Designing a Minibinder for a Glutaredoxin-like Protein

The target was a glutaredoxin-like protein from the bony vertebrates (Euteleostomi), possibly a single domain of a longer chain.

Target sequence: PTLFSKDPCPLCDEAKEQLEPLRHRFVLQQVDISLPQNAVWRQRYALDIPVFHLNGRFVMKHRVDLQLLDSLLRDEQGTGGQEDN

The starting design was a helical minibinder of 79 residues.

Starting sequence: SLKKKIKKLIKKAKKLLKIFKIKSGNDEKYLKLKEFFDENTSYYEKKIEEDEDDEELYEEHYYYVKVMIKYLYKLIKNQ

Predicted structure:
Amino acid sequence: PTLFSKDPCPLCDEAKEQLEPLRHRFVLQQVDISLPQNAVWRQRYALDIPVFHLNGRFVMKHRVDLQLLDSLLRDEQGTGGQEDN
Amino acid sequence: SLKKKIKKLIKKAKKLLKIFKIKSGNDEKYLKLKEFFDENTSYYEKKIEEDEDDEELYEEHYYYVKVMIKYLYKLIKNQ
């Protein structure tokens, strides 16, 4: 999963805390939208951060939905009875 | 109502921002936090003017301000 964020971002910090129960199931990649090389992401998401992507797809914004994330991670790992290749 | 709760929390967040400014002396961080707070507050106030009956907007605004307050308490405590 990729977290689009910046500093300071109180909502981004809260989101990281709420992800903690599932942090052992993935590596969190962070994109700082304030950096010059990320200007395209800043233009797209500046008012929406924190924004989460999984496998390059938008999943959620502002508020962490652990139930949704857990479901998506299970589908990726095949926990729901099907394997992804 | 949720609208009244949000207004009460906004006032509290403004007070905490002032306390952080005074205690920290860190004007750069204060200005960035104030900008973040003002941008998000203006966003929600504008959206609510467009649709005063959208309960989801009020809940999102309430969540944002609660998180802002939690964050500010942590910063002030660490001074």

The site centered on the target's Pro8, Cys9, Pro10 and Leu11, a largely nonpolar patch where a loop enters a helix. The binder covered it with Lys32, Leu33 and Phe36 from helix 2 and Tyr63, Tyr64, Val67, Met68 and Tyr71 from helix 3. Alongside, its Lys70 and Lys74 formed salt bridges with the target's acidic helix, at Glu14 and Glu17.

All structures and binding changes described here were predicted by computation, not observed. Each design was made by mutating the current lead, the best binder so far, and was compared with it.

Grafting Glu60Asp onto the starting design was predicted to leave its grip about unchanged. Glu60, in helix 3, had only grazed the target's His62, whereas the shorter aspartate formed a salt bridge with the target's Arg63. Exposed ion pairs compete with water, which may explain the lack of benefit. The mutation was not kept.

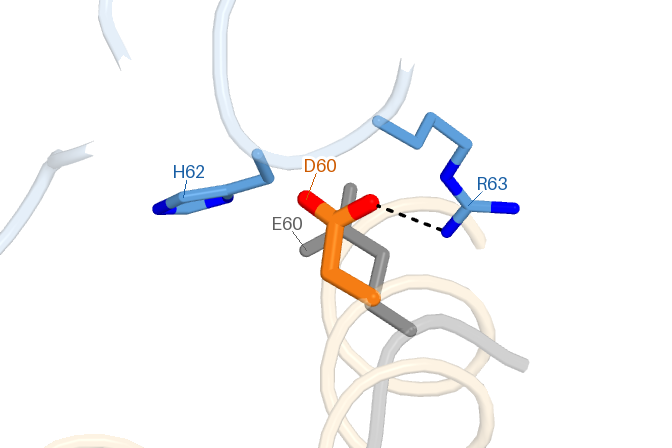
Glu60Asp near the target's His62 and Arg63, with the old side chain in gray, the new one in orange and target residues in blue. Each close-up shows one of several predicted models, with close polar atoms joined by dashes; the text goes by what most predictions agree on, which may be fewer bonds.

As modelled, Lys32Leu, Glu39Trp and Tyr63Arg together were a large loss for binding. Lys32 had rested against the target's Pro8, Glu39 had skimmed its Lys6, and Tyr63 had covered its Leu11 and Arg63. The mutant could not be placed reliably on the target and was discarded. Trading an aromatic ring for a positive charge beside an arginine was one plausible cause.

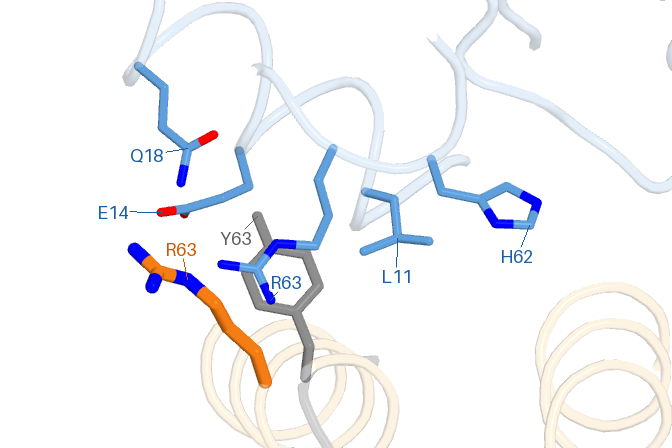
Tyr63Arg with the target's Leu11, Glu14, His62 and Arg63.

The mutant carrying Tyr43Ser and His61Tyr was classified as affinity-enhancing in the prediction. Neither original residue had held a steady contact with the target. Ser43, in helix 2, only brushed the target's Leu47, and Tyr61, in helix 3, made no lasting contact, so the contacts did not explain the gain. This design became the current lead.

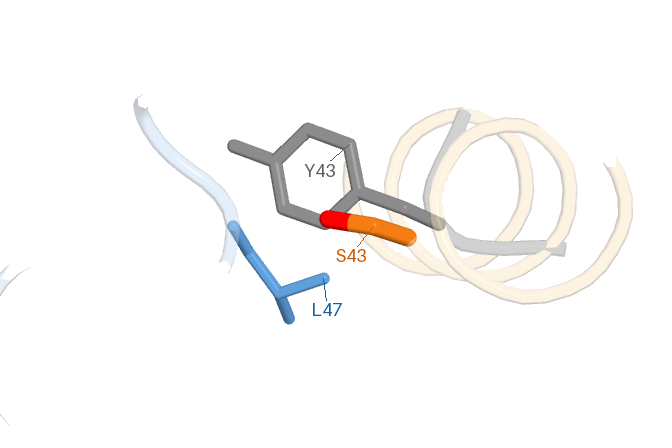
Tyr43Ser beside the target's Leu47.

Adding Phe36Tyr, Ile48Leu and Tyr64Met was predicted to improve the lead's grip. Tyr36 lay against the target's Cys9 and Pro10 as phenylalanine had, Met64 took over the contact with its Leu11, and binder position 48 remained out of contact. The binder's Lys70 also settled against the target's Glu14. A flexible methionine may have fitted the leucine better, but no single mutation could be credited. All three were carried forward.

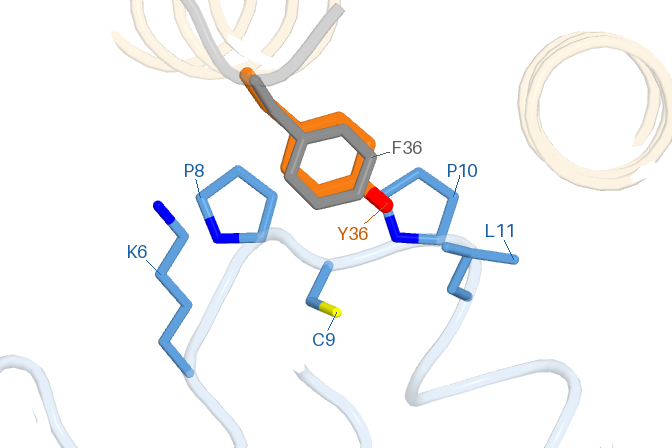
Phe36Tyr with the target's Lys6 and Pro8 through Leu11.

In the model, Ser43Asp made little difference to binding. Aspartate pressed against the target's Leu47, which serine had only brushed, and the binder's Tyr36 gained a hydrogen bond to the backbone of the target's Leu11. A carboxylate is a poor partner for leucine, so the closer contact may have been worth little. Ser43 stayed.

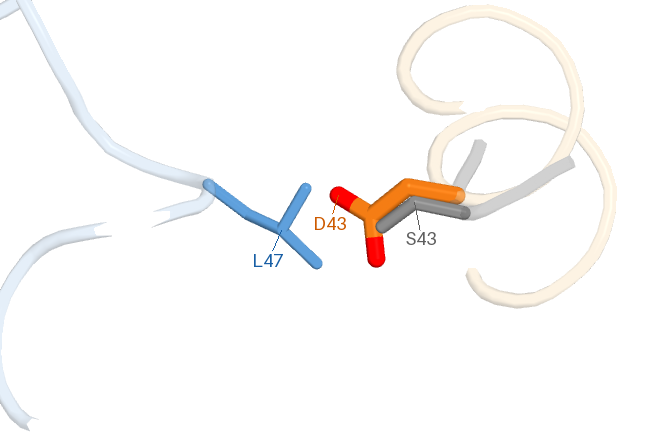
Ser43Asp beside the target's Leu47.

The combination of Leu33Asn, Tyr36Met and Ser43Leu was classed as reducing predicted affinity. Leu33 had covered the target's Pro8 and Pro10, but asparagine merely grazed Pro8. Met36 touched both prolines while giving up the target's Cys9. Leu43 rested on the target's Leu47, and the binder's Glu39 paired with the target's Lys6, yet these additions apparently could not offset poorer coverage of the nonpolar patch. The lead was retained.

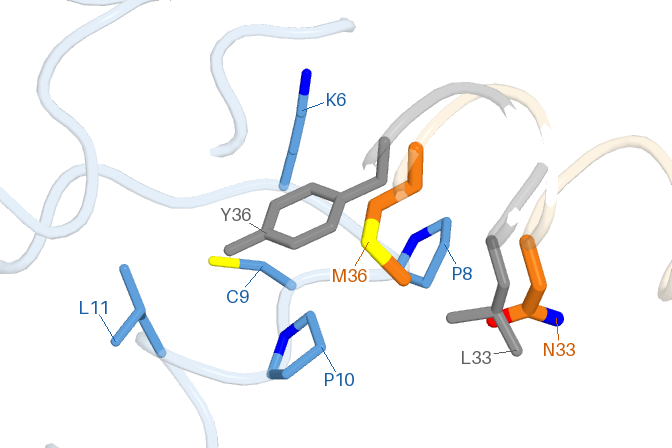
Tyr36Met and Leu33Asn with the target's Lys6 and Pro8 through Leu11.

Introducing Leu33Ala, Tyr36Thr and Tyr71Trp loosened the computed grip. Ala33 no longer reached the target's prolines, Thr36 met them but left its Cys9, and Trp71 kept the contact with Pro10 while losing that with the target's Asp13. Smaller side chains in helix 2 probably buried less of the patch, although the tryptophan could also have contributed. None was kept.

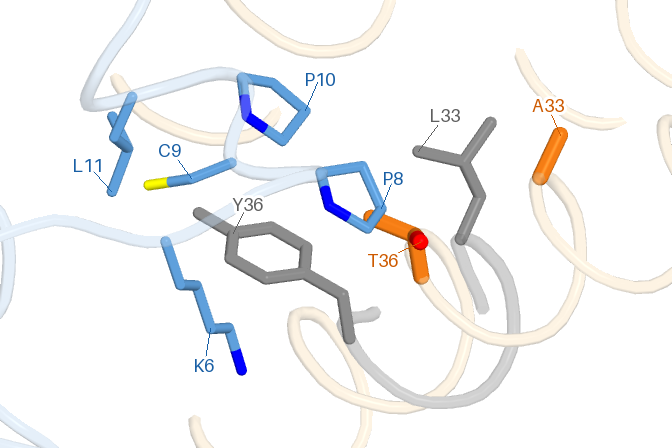
Tyr36Thr and Leu33Ala with the target's Lys6 and Pro8 through Leu11.

By the model's account, Asn40Arg was a gain for binding. Asn40, in helix 2, had scarcely reached the target's Leu47, whereas the long arginine hydrogen-bonded to the backbone of the target's Ile49. The binder's Tyr36 also bonded to the Leu11 backbone, and its Glu60 gained a backbone hydrogen bond and close contact with the target's His62, although Lys70 eased away from Glu14. Arginine donates hydrogen bonds readily to backbone carbonyls, and it seemed to anchor this side of the interface. The design became the current lead.

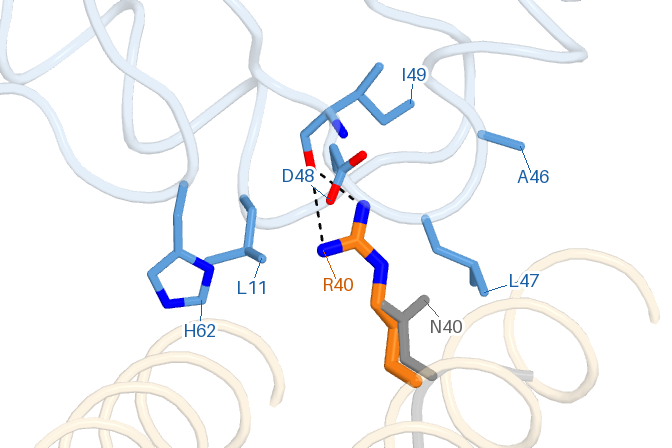
Asn40Arg with the target's Leu11, Ala46 through Ile49, and His62.

The Glu39Ala, Arg40Trp and Tyr63His mutant was predicted to be strongly affinity-reducing. Ala39, like glutamate, only skimmed the target's Leu47. Trp40 spread over the target's Leu11, Leu47, Asp48 and His62 but lacked the bond to Ile49. His63 hydrogen-bonded to the target's Arg63 while abandoning the tyrosine's contacts with Leu11 and His62, and the binder's Glu60 also let go of His62. Broader contact apparently could not replace specific interactions, and the design was dropped.

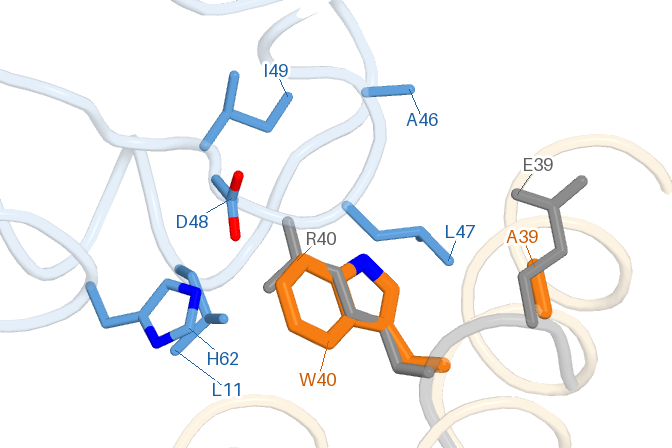
Arg40Trp and Glu39Ala with the target's Leu11, Ala46 through Ile49, and His62.

Placing Tyr36Glu in the lead was expected to weaken its grip. Glutamate formed a salt bridge with the target's Lys6 but surrendered the contacts with Cys9 and Pro10 and the bond to the Leu11 backbone. The binder's Glu60 and Tyr63 also lost the target's His62. An ion pair seemed a poor exchange for a ring covering nonpolar surface, and Tyr36 stayed.

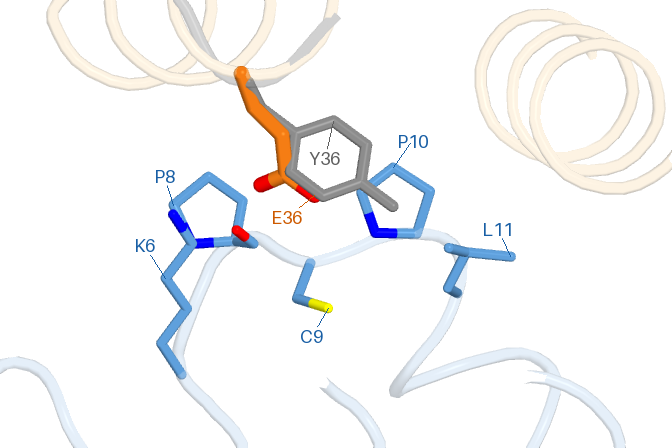
Tyr36Glu with the target's Lys6 and Pro8 through Leu11.

As computed, Tyr36Phe was essentially neutral for binding. Phenylalanine lost the backbone hydrogen bond but lay against the target's Cys9, Pro10 and Leu11. Together with the glutamate result, this suggested that the ring mattered more than its hydroxyl, and that the earlier gain involving Phe36Tyr owed more to the accompanying mutations. The lead was unchanged.

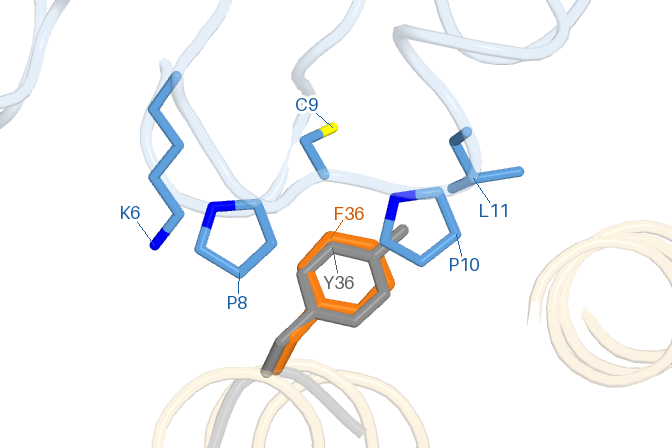
Tyr36Phe with the target's Lys6 and Pro8 through Leu11.

The Met68Pro and Lys74Val mutant was classified as sharply lowering predicted affinity. Met68 had touched the target's Pro10, and Lys74 had paired with its Glu17. No dependable bound structure emerged. Proline could have disrupted helix 3, and valine could not form the salt bridge, but their effects were not separated. Both were rejected.

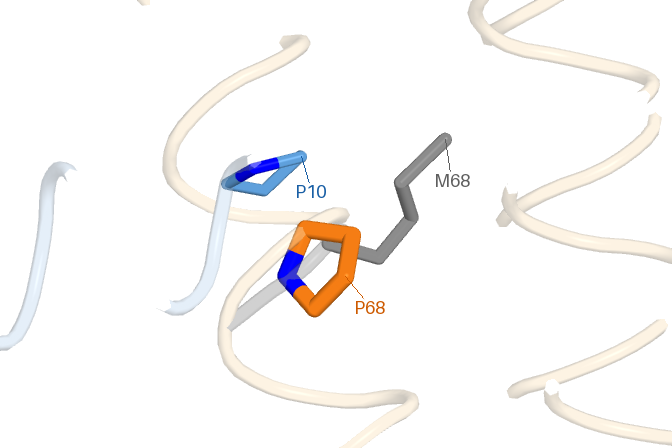
Met68Pro, laid onto the earlier design's pose, beside the target's Pro10.

Grafting Arg40Pro and Val67Ala onto the lead greatly loosened its modelled grip. Pro40 made no steady contact, forfeiting the bond to the target's Ile49. Val67 had sat among the target's Pro10, Leu11 and Glu14, whereas alanine reached only Leu11. The binder's Leu33 and Glu60 lost contacts as well. Strain in helix 2 and a gap at the center of the interface were both plausible, and the design was set aside.

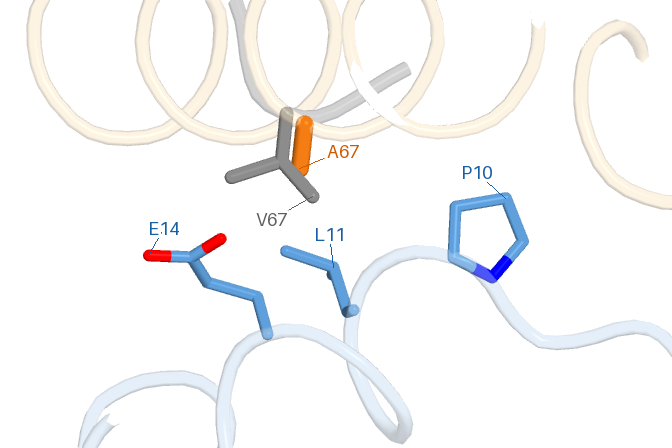
Val67Ala with the target's Pro10, Leu11 and Glu14.

In the calculation, Arg40Asp alone was a large loss for binding. Aspartate did not hold the target, and the bond to its Ile49 vanished, along with the hydrogen bonds of the binder's Tyr36 and Glu60. The short acid could not donate to a backbone carbonyl and may have been repelled by the target's Asp48. Arg40 was kept.

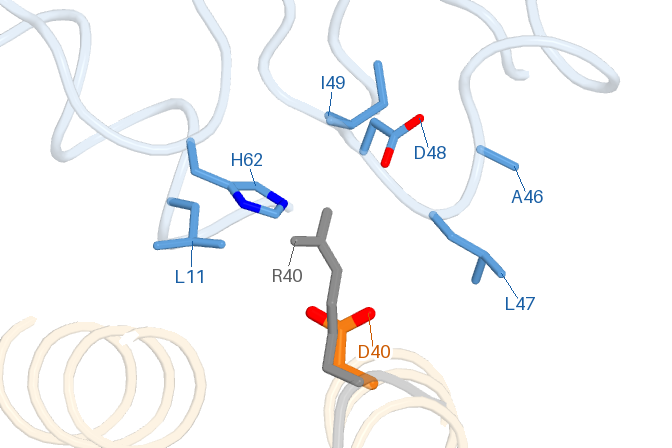
Arg40Asp with the target's Leu11, Ala46 through Ile49, and His62.

The mutant with Glu39Ala, Tyr63Ala and Val67Leu fell into the strongly affinity-reducing class of predictions. Its position on the target was too uncertain to assign contacts. Glu39 had been peripheral, but Tyr63 and Val67 had both touched the target's Leu11. Removing the ring may have opened a gap, and leucine may have crowded the valine's place. The design was discarded.

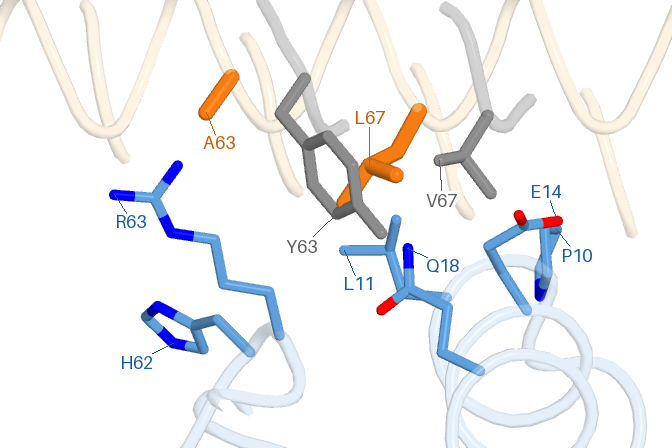
Val67Leu and Tyr63Ala with the target's Pro10, Leu11, Glu14, His62 and Arg63.

Adding Glu39Gly and Tyr44Ile was predicted to loosen the lead's grip. Gly39 still skimmed the target's Leu47, but Ile44 lost the tyrosine's light touch on its His62. The binder's Tyr63 contact and Glu60 hydrogen bond with that histidine also disappeared. Glycine and isoleucine may have unsettled helix 2 and shifted this edge, and neither was kept.

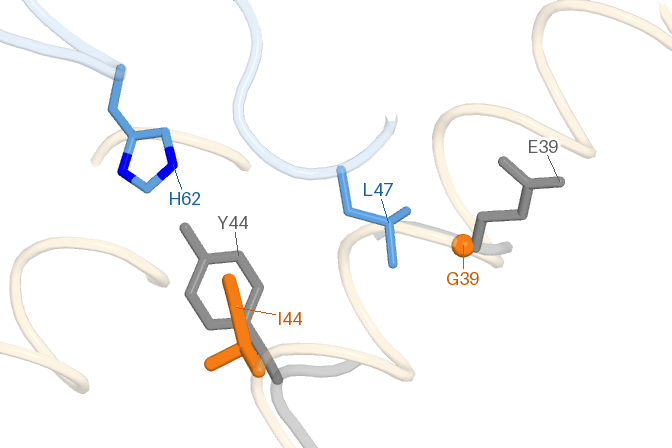
Glu39Gly and Tyr44Ile with the target's Leu47 and His62.

As modelled, Glu39Val, Tyr63Trp and Met68Ile were a loss for binding. Val39 and Ile68 preserved the old contacts with the target's Leu47 and Pro10, respectively. Trp63 still covered the target's Leu11 and Arg63 but missed its His62, as did the binder's Glu60. The larger ring may have fitted less well, and a new salt bridge from the binder's Glu59 to Arg63 did not compensate. The lead stood.

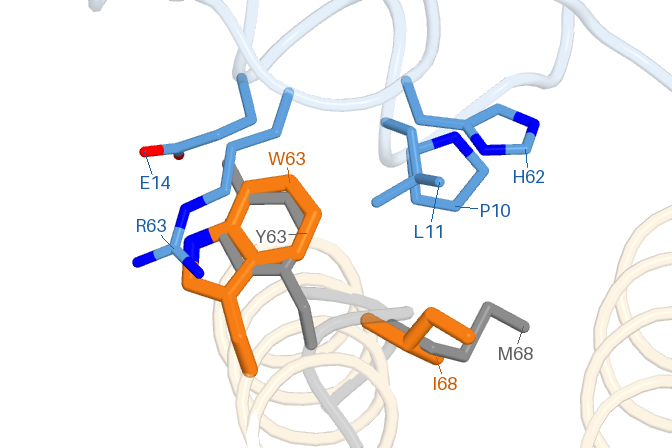
Tyr63Trp and Met68Ile with the target's Pro10, Leu11, Glu14, His62 and Arg63.

The Ser43Ala, Glu60Ser and Lys74Asn mutant was classed as affinity-reducing by the model. Ala43 brushed the target's Leu47 as serine had. Ser60 hydrogen-bonded to the target's His62, but neither it nor the binder's Tyr63 nestled against that ring any longer. Asn74 lost the salt bridge to the target's Glu17. Either loss could have accounted for the result, and the mutations were not adopted.

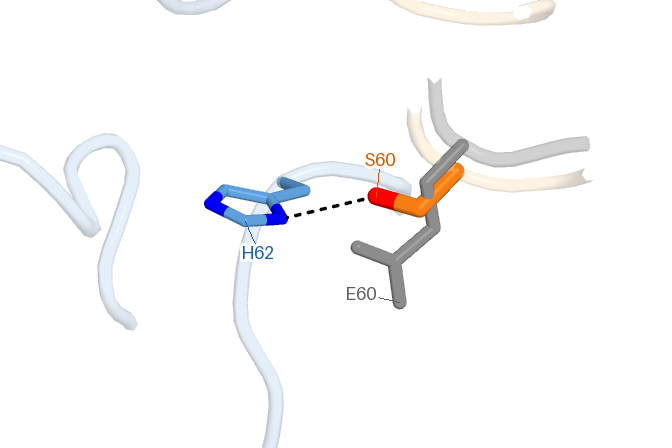
Glu60Ser beside the target's His62.

The best design overall was therefore the lead established by Asn40Arg, which also carried Phe36Tyr, Tyr43Ser, Ile48Leu, His61Tyr and Tyr64Met. It was predicted to bind far better than the starting design, and its interface was modelled with confidence.

Final sequence: SLKKKIKKLIKKAKKLLKIFKIKSGNDEKYLKLKEYFDERTSSYEKKLEEDEDDEELYEEYYYMVKVMIKYLYKLIKNQ

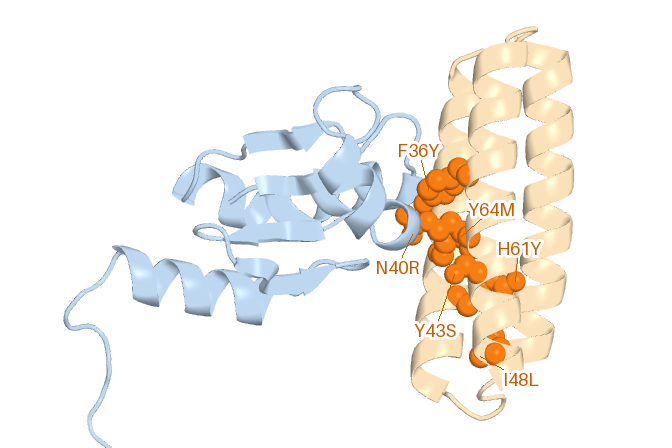
The final complex, with the target in pale blue, the binder in pale orange and side chains that differ from the start as orange spheres.

The predictions favored a binder that covered the target's Pro8 through Leu11 with nonpolar side chains: Leu33, either tyrosine or phenylalanine at position 36, and Tyr63, Met64, Val67, Met68 and Tyr71. Around this core they favored Arg40, long enough to bond to the target's Ile49 backbone, with Glu60 and Tyr63 against its His62. Lys70 and Lys74 supplied positive charge opposite the target's Glu14 and Glu17. The evidence was clearest for binder positions 36 and 40, which were mutated singly.

The predictions disfavored acids at those two positions. Less decisively, because the mutations came in groups, they disfavored helical prolines, smaller side chains over the nonpolar patch, and replacement of Tyr63 or Lys74. New salt bridges to the target's Lys6 or Arg63 never accompanied a computed gain and were no substitute for a well-covered core.